Side-chain requirements of a nanobody interface with a Treponema Hpt domain

The target was an Hpt domain-containing protein from Treponema: MNDLNNQNVPKIQKAYEKCGCNYADALERFGSETLVEKIALKFLDDDSFSVLEEKMKGDDIYEKFRAAHGFKGVCANLGFSSLFELASELTEKFRAGQTEGTSEIFKELKNRKESLTGALREAAD

The starting nanobody, numbered sequentially like the target, was: QVQLVESGGGLVQAGGSLRLSCAASGSFEEPAAMGWYRQAPGKQREVVATSLRTKFIYYADSVKGRFTISRDNDKNTVDLQMNNLKPEDTADYYCRAFLLDYSDRLEDYWGQGTQVTVSS

In silico complex, binder last:
Amino acid sequence: MNDLNNQNVPKIQKAYEKCGCNYADALERFGSETLVEKIALKFLDDDSFSVLEEKMKGDDIYEKFRAAHGFKGVCANLGFSSLFELASELTEKFRAGQTEGTSEIFKELKNRKESLTGALREAAD
Amino acid sequence: QVQLVESGGGLVQAGGSLRLSCAASGSFEEPAAMGWYRQAPGKQREVVATSLRTKFIYYADSVKGRFTISRDNDKNTVDLQMNNLKPEDTADYYCRAFLLDYSDRLEDYWGQGTQVTVSS
């Protein structure tokens, strides 16, 4: 039995690392592991991704930009690096008035978001 | 250059209310998060409330139900309505904002603080 691994690495940190996210960045920003955990778990209740998903169905590029930019900001604050890079790519395409390729980027973003939320729920158990 | 300007602090009797306001100015995209922290004498700085988006809000347990954070994304402001104030709410209150610049760097900014004193 390896009790040192269980004692030394928070479950929420393992969730970040599984998903290519930056726990150290979040910890430096928020100043405590307890606060990082509380704020990261609030992501499970955040609707910014759902707003982006809904805007992706329509034709309004400015609204897509605003939604992608908003989700990018949530990811930046939480240290969700692997989501941030795709949300940033969407943001820049929409800022430039471009939509080609954005469905594929969004599909991968959704896959990564689902993996991350699964890992966060598991860490909260 | 970016500046955060707080206002609204002061002296208030226990049970009273204050509204703090913070405006972000300068060259940046949209704020990623805005919020309020406080530091009482002899204590560490602590989060009071933070808003990553208008609906993604965190409150410290000690202020839930008494304080309300709100954002105006058009003006890049964040307000803290503080009701039913208690002497233990006495502290310096600091605005904090995380702003993305145009090179995708997240920058952390603090205001100068505004003092709230709650007399018993």
């Amino acid at each position: 039995m390896n009790d040192l691994n269980n004692q030394n690495v928070p479950k929420i940190q393992k969730a970040y690392e599984k998903c290519g996210c930056n726990y150290a960045d979040a910890l430096e920003r928020f100043g405590s592991e307890t606060l990082v955990e509380k704020i990261a778990l609030k992501f499970l209740d955040d609707d910014s991704f759902s707003v982006l998903e809904e805007k992706m169905k329509g034709d309004d590029i400015y609204e897509k930009f605003r939604a992608a930019h908003g989700f990018k900001g949530v990811c930046a604050n939480l240290g969700f690096s692997s989501l941030f890079e795709l949300a940033s790519e969407l943001t820049e395409k929409f800022r430039a008035g471009q939509t080609e390729g954005t469905s594929e980027i969004f599909k991968e973003l959704k896959n990564r978001k689902e993996s991350l939320t699964g890992a966060l729920r598991e860490a909260a158990d | 250059q970016v500046q955060l300007v707080e206002s609204g602090g002061g002296l208030v009797q226990a049970g009273g209310s204050l509204r703090l306001s913070c405006a972000a100015s300068g060259s940046f995209e949209e704020p990623a998060a805005m919020g309020w922290y406080r530091q009482a004498p002899g204590k560490q700085r602590e989060v009071v409330a933070t808003s990553l988006r208008t609906k993604f809000i965190y409150y410290a347990d000690s202020v839930k139900g008494r304080f309300t954070i709100s954002r105006d994304n058009d003006k890049n402001t964040v307000d803290l309505q503080m009701n039913n104030l208690k002497p233990e709410d006495t502290a310096d209150y600091y605005c904090r904002a995380f702003l993305l610049d145009y090179s995708d760097r997240l920058e952390d900014y603090w205001g100068q603080g505004t003092q709230v004193t709650v007399s018993s």

Nothing here was measured; all structures and outcomes are computed predictions.

In the model, L106Q appeared to leave the nanobody worse at binding than the starting design. This CDR3 leucine had rested against target R29 and A76. A polar amide may have suited that surface less well, but the edited complex was too uncertain to interpret.

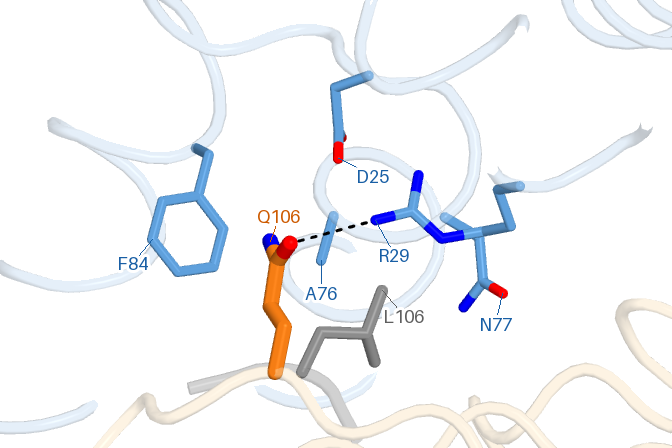
L106Q is shown with target D25, R29, A76, N77 and F84, the old side chain in gray, the new in orange and the target residues in blue. Dashes in these pictures mark polar contacts in a single prediction; the text goes by what most predictions agree on, which may be fewer bonds.

Following E30L/F56L, the nanobody was predicted to bind more strongly, and this design became the incumbent. In CDR1, leucine gave up the glutamate's hydrogen bond to target H69 but still lay against it. In CDR2, L56 retained target K42, D46 and V74 while losing F43 and L78. Binder E29 also gained a salt bridge to target K72, and binder D104 no longer sat near the like-charged target E92. Improved electrostatics may have contributed, although neither edit was isolated.

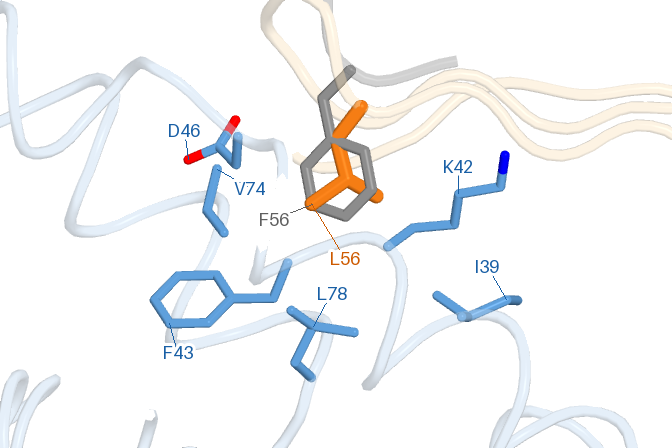
F56L is shown among target I39, K42, F43, D46, V74 and L78.

The design with L30A/R53T/R96N was expected to bind far less avidly than the incumbent. Each side chain became shorter: A30 only grazed target H69, T53 lost the arginine's contact with target G70, and N96 in CDR3 lost the hydrogen bond to the backbone of target R29. Any of these losses could have mattered.

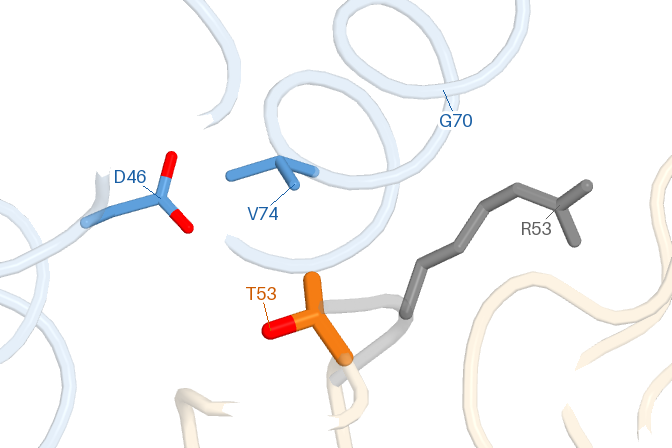
R53T is shown beside target D46, G70 and V74.

Y58F/F98L/L100S appeared to make the modelled nanobody much worse at binding. In the incumbent, Y58 of CDR2 lay across target L35, K38 and I39, while F98 and L100 of CDR3 met target R29 and K72, respectively. The edits removed a hydroxyl from the first and nonpolar bulk from the others, but without a reliable placement of the new binder the cause remained unclear.

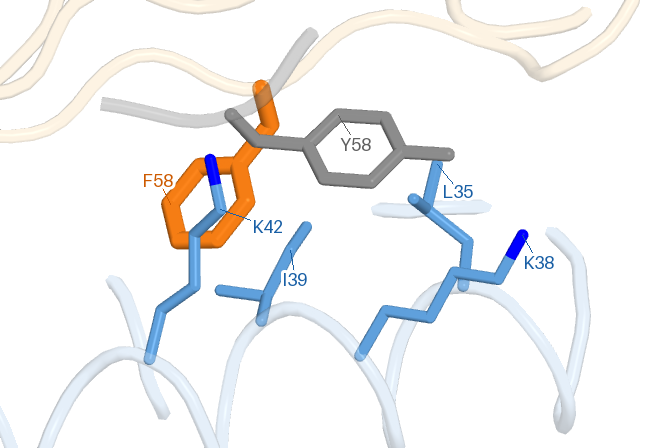
Y58F is shown with target L35, K38, I39 and K42.

After R53F/L56F/L106I, predicted binding was weaker. F53 exchanged target G70 for V74, F56 kept only target K42, and I106 held target A76 but lost R29 and N77. Binder V47 and L52 also parted from target L35 and L78. The added rings in CDR2, or the different branching of isoleucine, may have shifted how the binder sat.

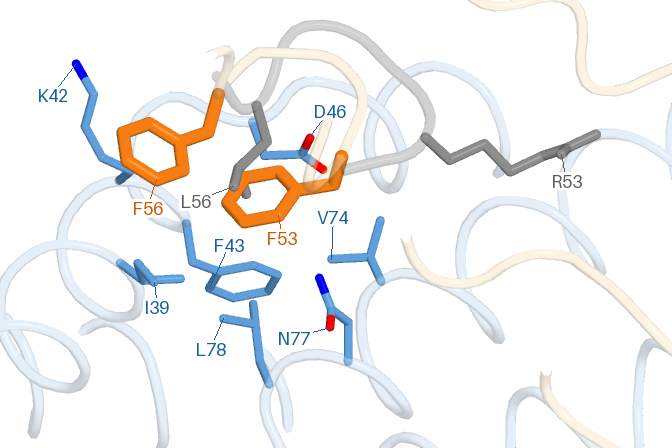
R53F/L56F is shown against target I39, K42, F43, D46, V74, N77 and L78.

The design carrying T50A/K55R/L106F was computed to bind much less avidly than the incumbent. Local contacts explained little. A50 lost only a marginal contact with target I39, R55 kept the salt bridge to target D47 and added a hydrogen bond to the backbone of target D45, and F106 retained the leucine's partners. The cost may have arisen elsewhere, since binder E29 lost its bonds to target H69 and K72, and binder D104 again approached target E92.

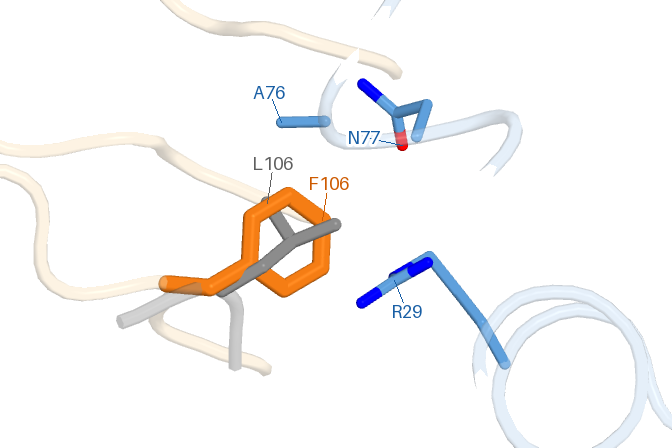
L106F is shown beside target R29, A76 and N77.

In the model, Y58E left the nanobody worse at binding. Glutamate still touched target L35, K38 and I39 and now reached K42, which also hydrogen-bonded to the backbone of binder I57. However, it formed no salt bridge with either lysine, and framework V47 lost target L35. This partly hydrophobic helical surface probably suited an aromatic ring better than a carboxylate, which is costly to remove from water.

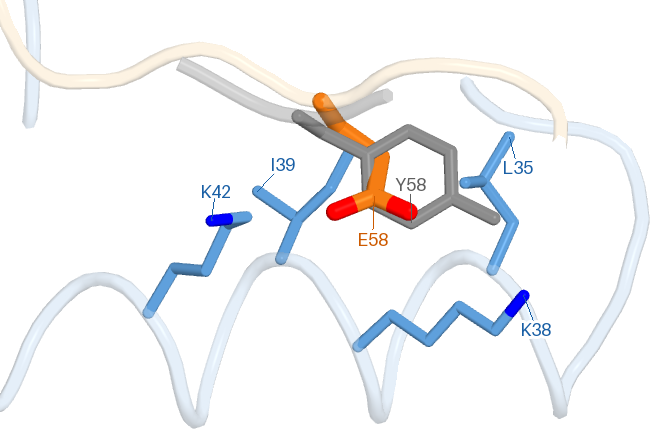
Y58E is shown against target L35, K38, I39 and K42.

Following E29D, the nanobody was predicted to bind more strongly, and the edit was carried forward. The shorter CDR1 acid kept its hydrogen bond to target H69 and its salt bridge to target R95, remained near target E92, and lost the bridge to target K72. That bridge thus seemed dispensable. The contacts did not explain the gain, though aspartate has less flexibility to lose on binding.

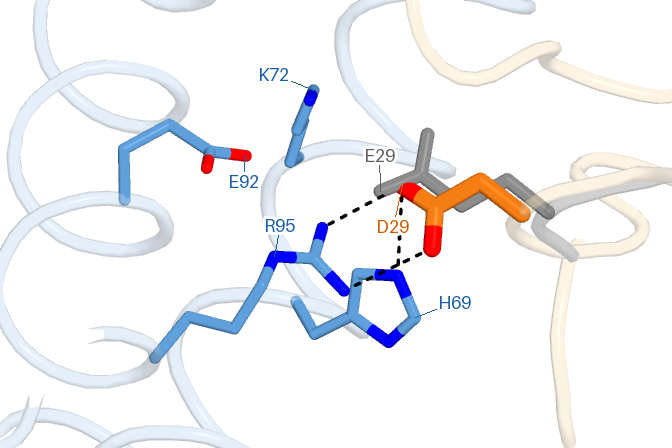
E29D is shown with target H69, K72, E92 and R95.

With A32Y/I57Y, the design was expected to bind far less avidly than the new incumbent. A32 of CDR1 had nestled against target G73, whereas Y32 merely brushed target N77. Binder position 57 stayed marginal to target K42, and binder L100 lost target F84. A helical glycine allows close approach, so there may have been no room for Y32, although I57Y could have shared the blame.

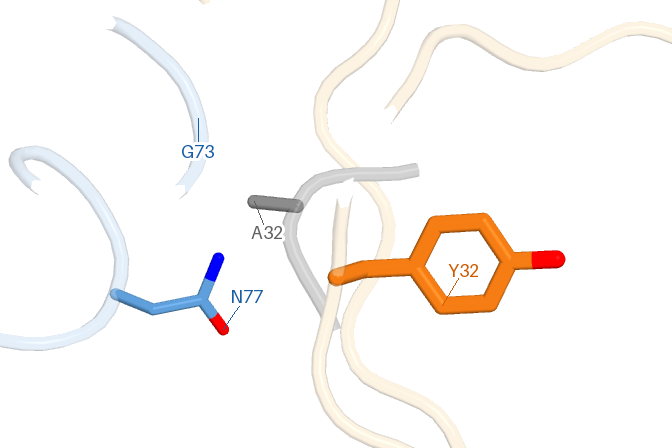
A32Y is shown near target G73 and N77.

R53S/K55T/F98L appeared to make the modelled nanobody better at binding, and this design became the incumbent. S53 traded contacts with target G70 and V74 for a hydrogen bond to D46, in a target loop. T55 replaced the salt bridge to target D47 with hydrogen bonds to target D46 and to both the side chain and backbone of D47. L98 still rested on target R29. Short hydroxyl side chains plausibly fitted this acidic patch better than long, flexible cations, but the edits were not tested separately.

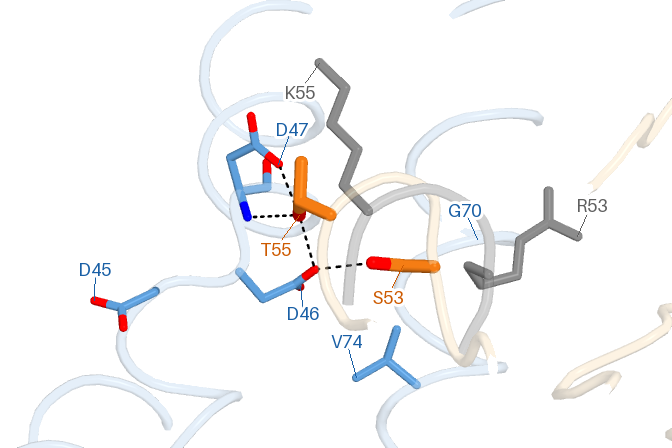
R53S/K55T is shown with target D45, D46, D47, G70 and V74.

After A33S/S53A/D104E, computed binding was much weaker. S33 gained a hydrogen bond to target N77, and E104 preserved the aspartate's contacts with target K72, F84 and S88. A53, however, could not hydrogen-bond to target D46, and nearby binder T55 and L56 lost the backbone of target D47 and target F43, respectively. Disruption of this CDR2 network was a likely, though unproven, cause.

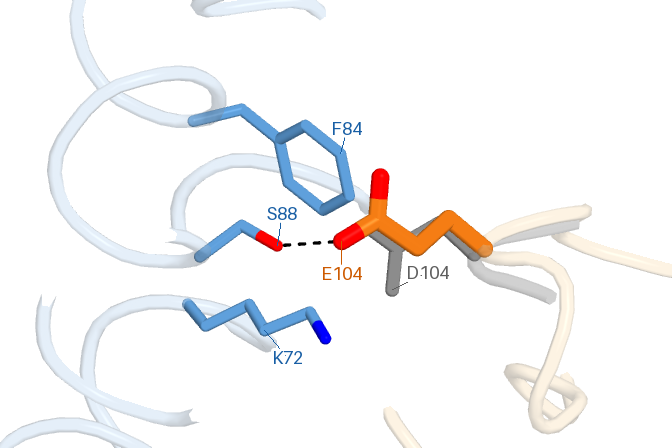
D104E is shown beside target K72, F84 and S88.

The design with A32T/R105N/D108S was predicted to bind less avidly than the incumbent. T32 remained on target G73 and hydrogen-bonded to target N77, as the alanine's backbone had done. Neither CDR3 position had a lasting target contact before or after. Binder D29 lost its hydrogen bond to target H69 and binder L30 no longer lay against it, suggesting that CDR1 had shifted.

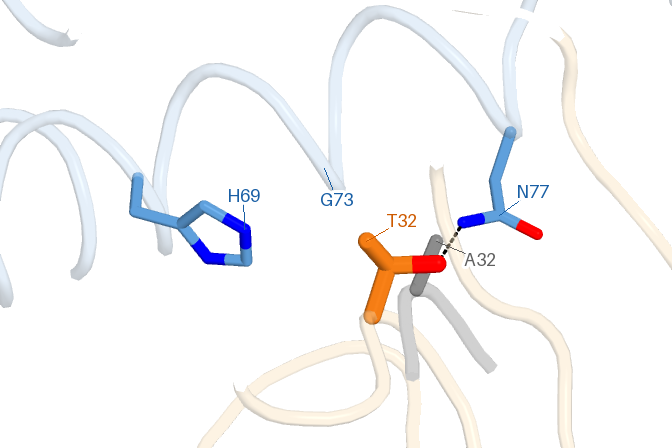
A32T is shown with target H69, G73 and N77.

In the model, A32T/T55S/D108S also left the nanobody worse at binding. The same contacts with target H69 disappeared, and S55 lost the hydrogen bond to the side chain of target D47 while keeping those to its backbone and to D46. A new salt bridge between binder D74 and target R66 apparently did not compensate.

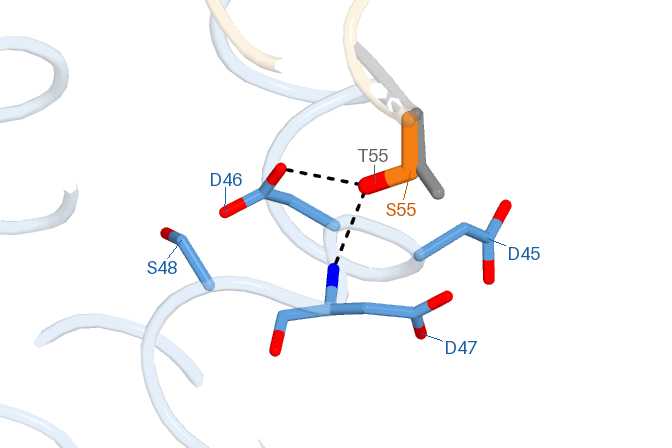
T55S is shown beside target D45, D46, D47 and S48.

Following E107H, the nanobody was predicted to bind about as strongly as before, and the incumbent was retained. Neither side chain at this CDR3 position engaged the target steadily, which probably explained the tolerance of a change in charge.

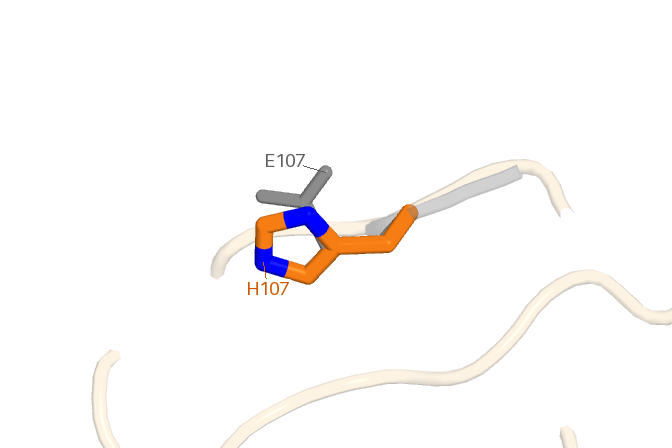
E107H is shown with no target residue close enough to draw.

The design with A32T/L99A was expected to bind about as avidly as the incumbent, which stayed in place. Binder position 99 had no stable target contact in either form. T32 again met target G73 and N77, and binder D29 lost target H69, while the backbone of binder L56 gained a possibly offsetting hydrogen bond to target D46. A32T was therefore not invariably costly. Its earlier, weaker designs had both included D108S and lost the contact between binder L30 and target H69, and either could have mattered.

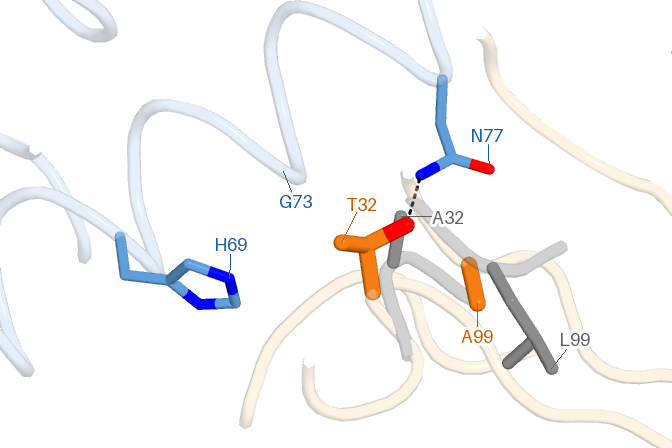
A32T/L99A is shown with target H69, G73 and N77.

The best design overall carried E29D/E30L/R53S/K55T/F56L/F98L and was predicted, with a confidently modelled interface, to bind far better than the start. Its sequence was: QVQLVESGGGLVQAGGSLRLSCAASGSFDLPAAMGWYRQAPGKQREVVATSLSTTLIYYADSVKGRFTISRDNDKNTVDLQMNNLKPEDTADYYCRALLLDYSDRLEDYWGQGTQVTVSS

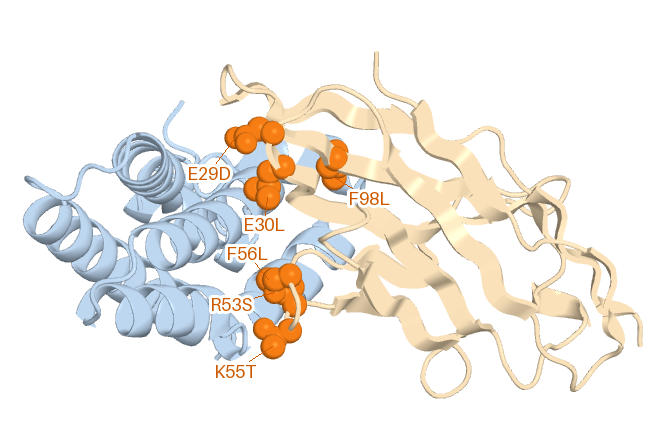
The final complex is shown with the target in pale blue, the binder in pale orange and the side chains that differ from the start as orange spheres.

Taken together, the predictions favored short hydroxyl side chains at binder positions 53 and 55, facing target D46 and D47, and a short acid at 29, facing target H69 and R95. Leucines were accommodated at binder positions 30, 56 and 98, and a small residue at 32 suited target G73. Single edits supported only D29, the tyrosine at 58 over target L35, K38 and I39, and the leucine at 106 against target R29 and A76; the other preferences rested on combined edits. The best design also retained binder R96, bonded to the backbone of target R29, and binder L100 and D104 around target K72 and F84. The predictions argued against an acid at 58 or an amide at 106 and, more tentatively, against new aromatic rings at 32, 53 or 106 and removal of the hydroxyl at 53.